# Shaping a minibinder for a MerR-type helix-turn-helix protein

The starting design is a 67-residue minibinder that lays two helices against its target, an HTH merR-type domain-containing protein from Actinomycetaceae. All structures and binding effects here are computed, and only experiments could confirm them.

Target: MAQISRSAPLLTVSVAAELAGMHPQTVRQYDRLGLVVAHRTRGGGRRYSLNDVDKLLEIQHLSQDGGVNLAGIARIMELMDEVAKLRERGEKLSAKLEKVTAAAEFLHNELLRRTEREKRVFAADSIGSVTMADRLGTLRKILREERDSRDMVLWQPRDLIHPYWR

Starting design: SMEELEARFQYLLDELMATKAGEDAAHAAQGPGFPGTPEGRRYARRARRYARRLKRVIRQIDEVERQ

Predicted structure:
Amino acid sequence: MAQISRSAPLLTVSVAAELAGMHPQTVRQYDRLGLVVAHRTRGGGRRYSLNDVDKLLEIQHLSQDGGVNLAGIARIMELMDEVAKLRERGEKLSAKLEKVTAAAEFLHNELLRRTEREKRVFAADSIGSVTMADRLGTLRKILREERDSRDMVLWQPRDLIHPYWR
Amino acid sequence: SMEELEARFQYLLDELMATKAGEDAAHAAQGPGFPGTPEGRRYARRARRYARRLKRVIRQIDEVERQ
Repeated sequence: MAQISRSAPLLTVSVAAELAGMHPQTVRQYDRLGLVVAHRTRGGGRRYSLNDVDKLLEIQHLSQDGGVNLAGIARIMELMDEVAKLRERGEKLSAKLEKVTAAAEFLHNELLRRTEREKRVFAADSIGSVTMADRLGTLRKILREERDSRDMVLWQPRDLIHPYWR
Repeated sequence: SMEELEARFQYLLDELMATKAGEDAAHAAQGPGFPGTPEGRRYARRARRYARRLKRVIRQIDEVERQ
């Protein structure tokens, strides 16, 4: 069985409303306003994910506790989506930075090992050897290709998403 | 185990969806006073029980994935 995805739109409007502790009509209204847009089945029925329920809870908190009007809520939800996207990009960038750092460390240690060995052998044998510049050039090509493919994502505070589901 | 949690998730989700579907159908058939009837209150209690259990399983799944 596939692992449960928080983004899979499995929940009916009634179930999403029950989980969010709000009336189904409010959930439908948020869909019509574009605040929490339902996925649609072939028959046109609304379906919601667990992530959508988290959004419903956040909207309810902003409306009831914060006194934010619907236009403000819509802007806040847009910003939260942008921050989540930027966070994902930052995680990918951080992972790629770790790879580049490891490659640089490997190259540095390999050059130290080869230089030390070549000093001993070079004193006894003057016939050709692989130059450090050729190997650095190859590694730089590899590192350039990885850098060009990497997106940037900024750090996001975890407390921007309602903790009820954590 | 994650397999047990996923099976419980699916079972509880199916039961909650069935409960809410039955409640919605009975409500439509009986009109606006239905939630206050004994039958309506029974549906509401059952839905709340399944929802609480489902919320617990969701938290357990999230905890396992975080580790």

Along the binder's first helix, E6 and F9 rest on target I4, L13 on target L11, and L16 and M17 on target V15. Binder K20 forms a salt bridge with target E18, and binder D24 hydrogen-bonds to target S14. On the second helix, L54 and K55 cover target L19, I58 meets target L50, and D62 pairs with target R6. Each round mutates the working design, the best one so far.

1. What happens with M17F+K55M, which replaces the binder's flexible side chains on target V15 and L19? Result: The predicted effect is negative, and the starting design stays. No reliable bound structure emerges, so neither mutation can be singled out, though a rigid ring may fit poorly beside target V15.

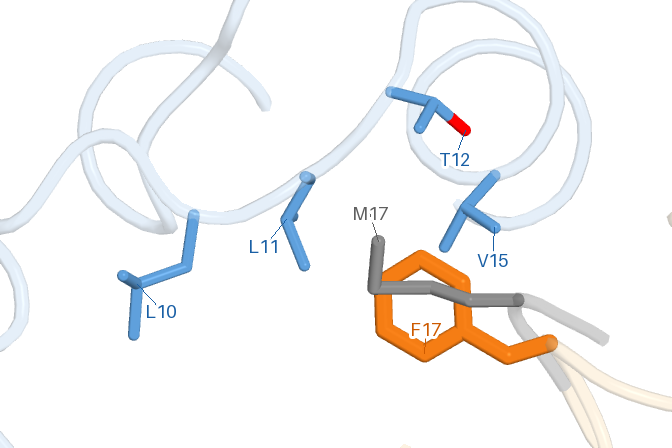
M17F is shown near target T12 and V15, with the old side chain gray, the new one orange and target residues blue. The close-ups each come from a single predicted structure, whose polar contacts are dashed; the text follows the consensus of the predictions, so the two can differ.

2. Binder Q10 has no lasting target contact, while D62 pairs with target R6. How does Q10R+D62Y fare? Result: It comes out far ahead in the prediction and becomes the working design. Binder R10 only grazes target L10, while Y62 lies against target R6 and W165. The ring's broad surface may help, but the gain could come from either mutation.

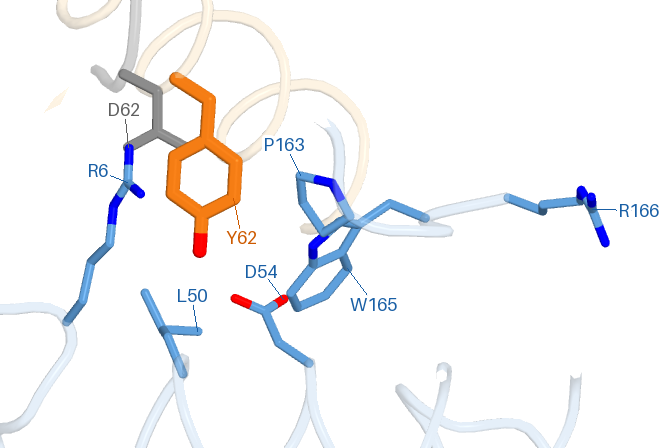
D62Y is shown with target R6 and W165.

3. Binder F9 sits against target I4 and L50, and R59 against target W165. What does F9Y+R59Q do? Result: This is a much poorer predicted binder and is set aside. Its placement on the target is uncertain. Tyrosine's hydroxyl may be unwelcome between two hydrophobic side chains, although R59Q could contribute.

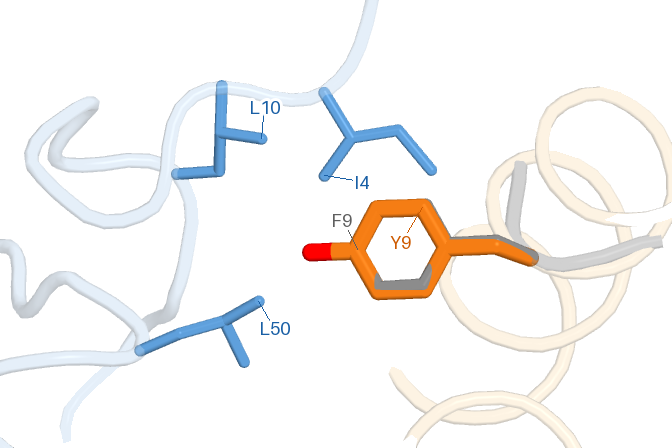
F9Y is overlaid on the earlier pose, beside target I4, L10 and L50.

4. Binder K20 touches target S14 and V15 and pairs with E18. Binder K55 contacts target L19 and W165 and hydrogen-bonds to the L19 backbone. What follows from K20F+K55S? Result: The variant falls far behind in the prediction and is dropped. No dependable complex is modelled, but phenylalanine cannot form a salt bridge and serine lacks lysine's reach, so either could explain the loss.

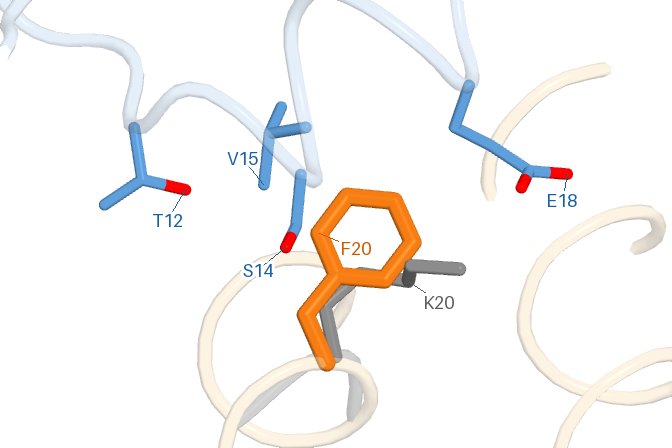
K20F is overlaid on the earlier pose, beside target S14, V15 and E18.

5. Binder R49 makes no consistent target contact, and Y62 leans on target R6 and W165. Where does R49F+Y62D land? Result: It is a better predicted binder, and both mutations are carried forward. Binder D62 regains its salt bridge to target R6, M17 adds contact with target T12, and F49 stays off the interface. Charge pairing may suit this spot, which cautions against crediting tyrosine for round 2. The contacts reveal no role for F49.

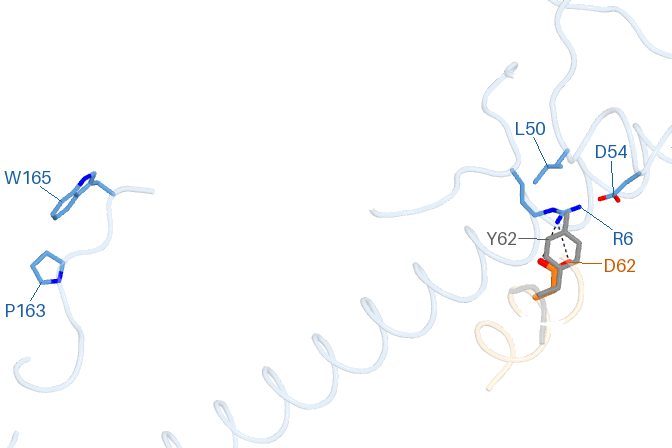
Y62D appears alongside target R6 and W165.

6. Binder K20 and A47 both meet target E18, one through charge and the other through packing. What is the effect of K20L+A47N? Result: The predicted effect is strongly negative, so the working design stands. The variant has no trustworthy pose. As in round 4, removing the positive charge is a plausible cause, though the larger asparagine might also crowd target E18.

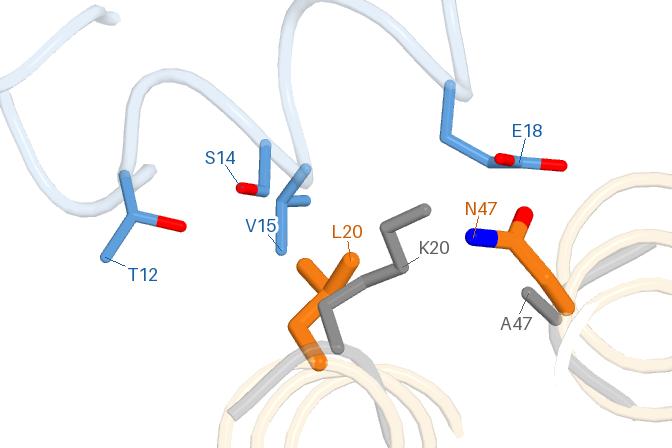
K20L+A47N is overlaid on the earlier pose, near target S14, V15 and E18.

7. Binder E6 lies on target I4, and L16 on target V15 and L19. How does E6I+L16Y compare? Result: It comes out far behind in the prediction and is not kept. With no clear bound arrangement, the cause is open; tyrosine may be too bulky for the place leucine fills against the target helix.

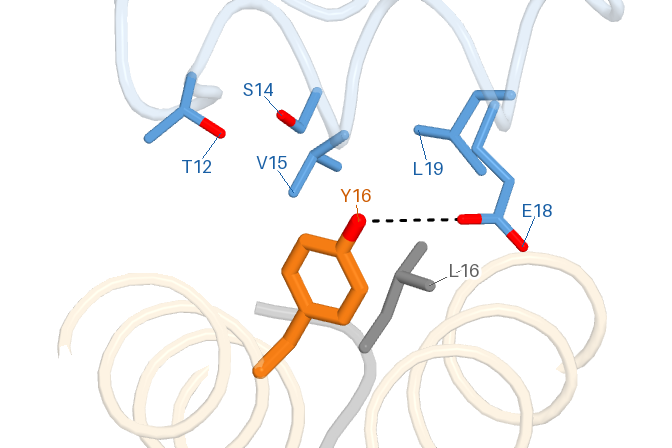
L16Y is shown beside target V15 and L19.

8. Binder R10 now brushes target M1, while D24 hydrogen-bonds to target S14. What comes of R10T+D24T? Result: A far poorer predicted binder emerges, leaving the working design unchanged. Binder T10 settles against target M1, but T24 has no stable partner. The lost hydrogen bond is the likelier cause, although the mutations are not tested separately.

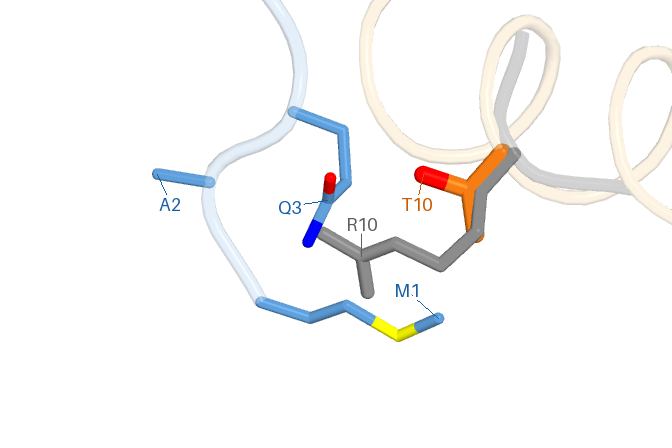
R10T is shown near target M1, A2 and Q3.

9. Binder M17 rests on target T12 and V15, and E65 has no regular partner on the target. What does M17T+E65R bring? Result: The predicted effect is positive, and this becomes the working design. Binder T17 only skims target T12 and V15, while R65 hydrogen-bonds to the backbone of target I4. Binder F9 and L13 gain contact with target L10, and binder L16 loses target L19. The new bond and closer packing on the target loop may together outweigh the contacts given up.

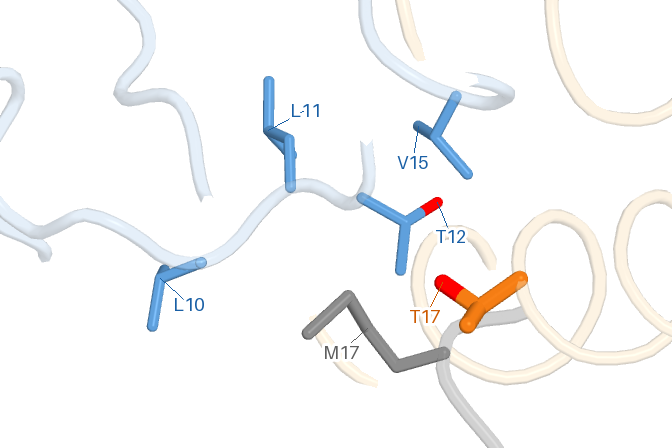
M17T appears with target L10, T12 and V15.

10. Binder R48 lightly touches target E18, and R66 lies against target I161. What happens with R48A+R66D? Result: The prediction is about level, so the working design stays. Binder A48 still grazes target E18, while D66 loses the contact with target I161. Neither arginine appears essential.

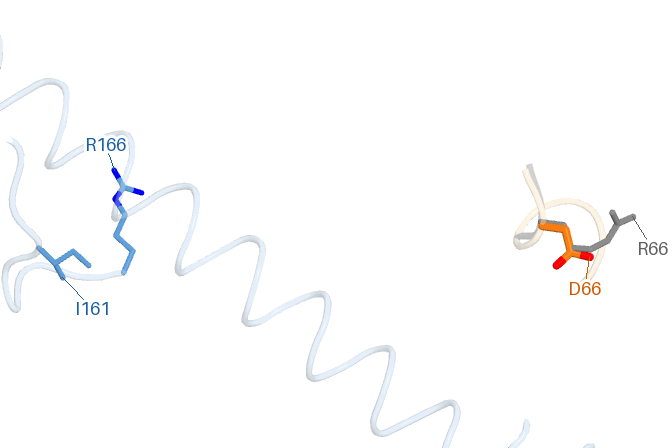
R66D is shown with target I161 and R166.

11. Binder E6 contacts target I4, and I58 contacts target L50 and W165. How does shortening both with E6N+I58V turn out? Result: Predicted binding is essentially unchanged, and the pair is not adopted. Both new residues keep the same partners, while binder L16 and K20 add packing against target L19 and E18, respectively. Slightly smaller side chains seem able to do the same jobs.

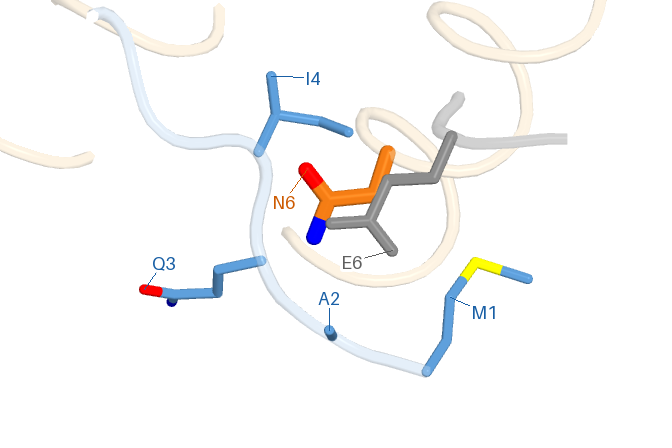
E6N is shown beside target Q3 and I4.

12. Binder R10 and R59 make only glancing contacts, with target L10 and W165 respectively. What does R10L+R59A do? Result: The predicted effect is neutral, and both arginines stay. The new leucine lies against target M1 and I4, while the alanine has no lasting contact. These positions may be tolerant, or a gain may offset a loss.

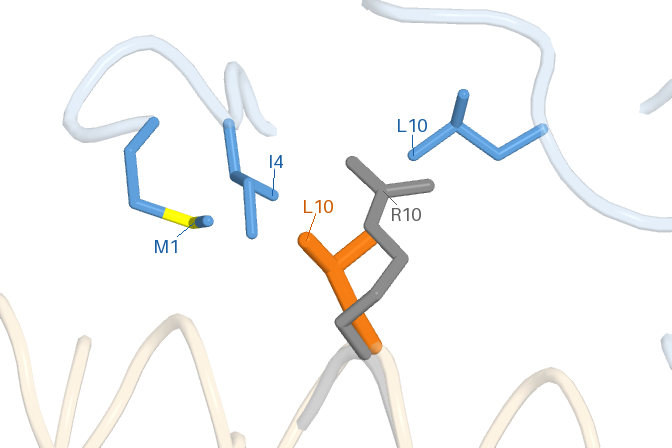
R10L appears near target M1, I4 and L10.

13. Binder E6 touches target I4, whereas R8 sits off the interface. Where does E6L+R8Q land? Result: It roughly ties in the prediction and is not carried forward. Binder L6 still meets target I4, Q8 remains unengaged, and L16 regains target L19. Position 6 evidently accepts a hydrophobic residue, which points toward L16Y as the trouble in round 7.

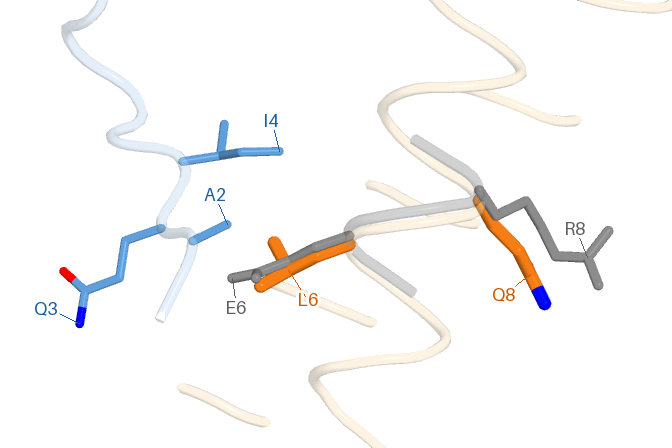
E6L+R8Q is shown with target A2, Q3 and I4.

14. Binder D24 hydrogen-bonds to target S14, and K55 lies across target L19. How does D24H+K55E fare? Result: It is a much poorer predicted binder and is discarded. The complex cannot be placed reliably. Histidine may fail to reproduce aspartate's hydrogen bond, and glutamate may bring negative charge too close to target E18.

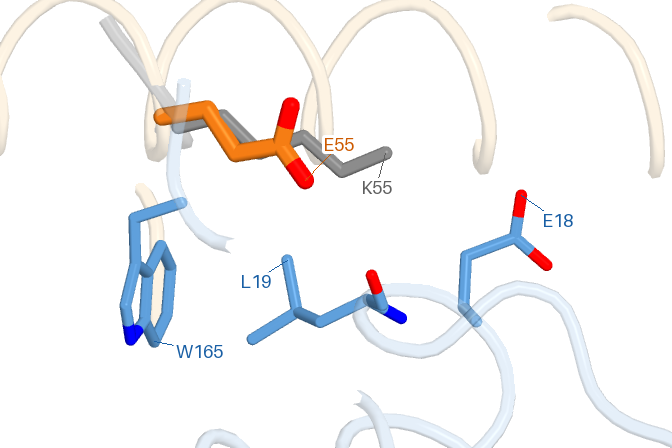
K55E is overlaid on the earlier pose, near target E18, L19 and W165.

15. Binder T17 skims target T12 and V15, while R65 bonds to the backbone of target I4. What follows when T17F+R65Y makes both aromatic? Result: The predicted effect is strongly negative, and the working design holds. No convincing pose is available to explain it. Phenylalanine at 17 also features in the loss in round 1, suggesting crowding, though removing arginine's hydrogen bond could matter too.

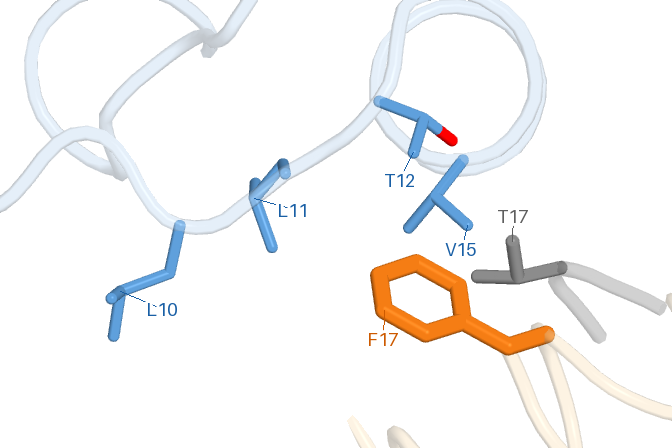
T17F is shown beside target T12 and V15.

16. Binder L13 nestles against target L10 and L11, and A51 just reaches target E18 and L19. What is the effect of L13A+A51R? Result: The variant comes out far behind in the prediction and is dropped. Binder R51 forms a salt bridge with target E18, but A13 only brushes target L11 and V15, and D24 loses its bond to target S14. Other contacts appear, including a hydrogen bond from binder T17 to target T12, yet they apparently cannot replace the lost packing and bond.

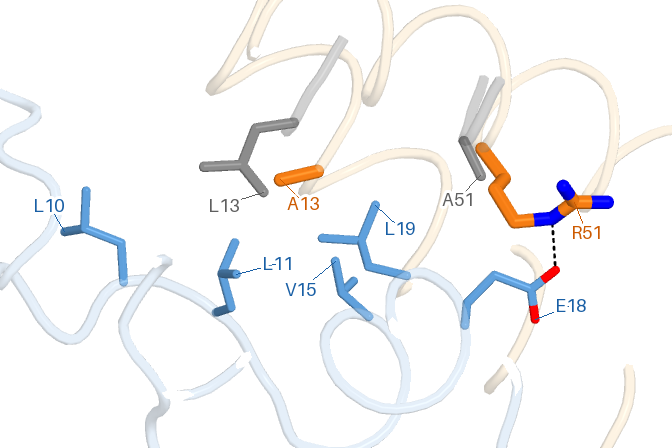
L13A+A51R is shown with target L10, L11, E18 and L19.

17. Binder E6 rests on target I4, and E15 has no persistent target contact. What does removing their charges with E6Q+E15Q do? Result: Predicted binding stays about the same, and the working design is retained. Binder Q6 touches target Q3 and I4, Q15 stays off the target, and L16 picks up target L19. Neither charge seems important.

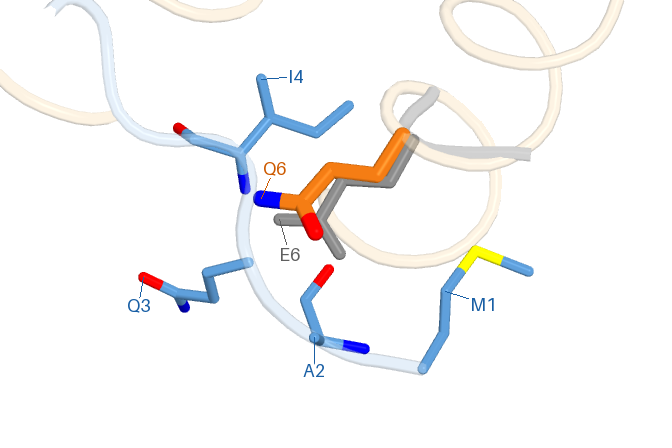
E6Q appears beside target Q3 and I4.

The best design overall is the working design from round 9, a far better predicted binder than the start, with a confidently modelled interface. It carries Q10R+M17T+R49F+E65R, with position 62 back at aspartate.

Final design: SMEELEARFRYLLDELTATKAGEDAAHAAQGPGFPGTPEGRRYARRARFYARRLKRVIRQIDEVRRQ

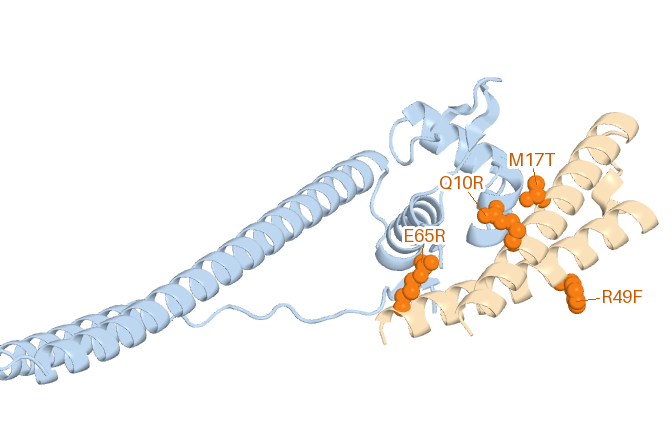
The final complex is shown with the target pale blue, the binder pale orange and side chains that differ from the start as orange spheres.

The predictions favor a hydrophobic center on the binder: phenylalanine at 9 against target I4, L10 and L50, and leucines at 13, 16 and 54 against target L10, L11, V15 and L19. Isoleucine or valine at 58 covers target L50 and W165. Around that center they favor matched polar partners: lysine at 20 for target E18, aspartate at 24 for target S14, aspartate at 62 for target R6, and arginine at 65 for the backbone of target I4. Lysine at 55 lies over target L19, threonine suits 17, and position 6 accepts several kinds of side chain.

Because the mutations come in pairs, advice about single positions remains an inference. The predictions argue against larger aromatic side chains at binder positions 9, 16 and 17, against trimming L13 to alanine, and against replacing K20, D24 or K55.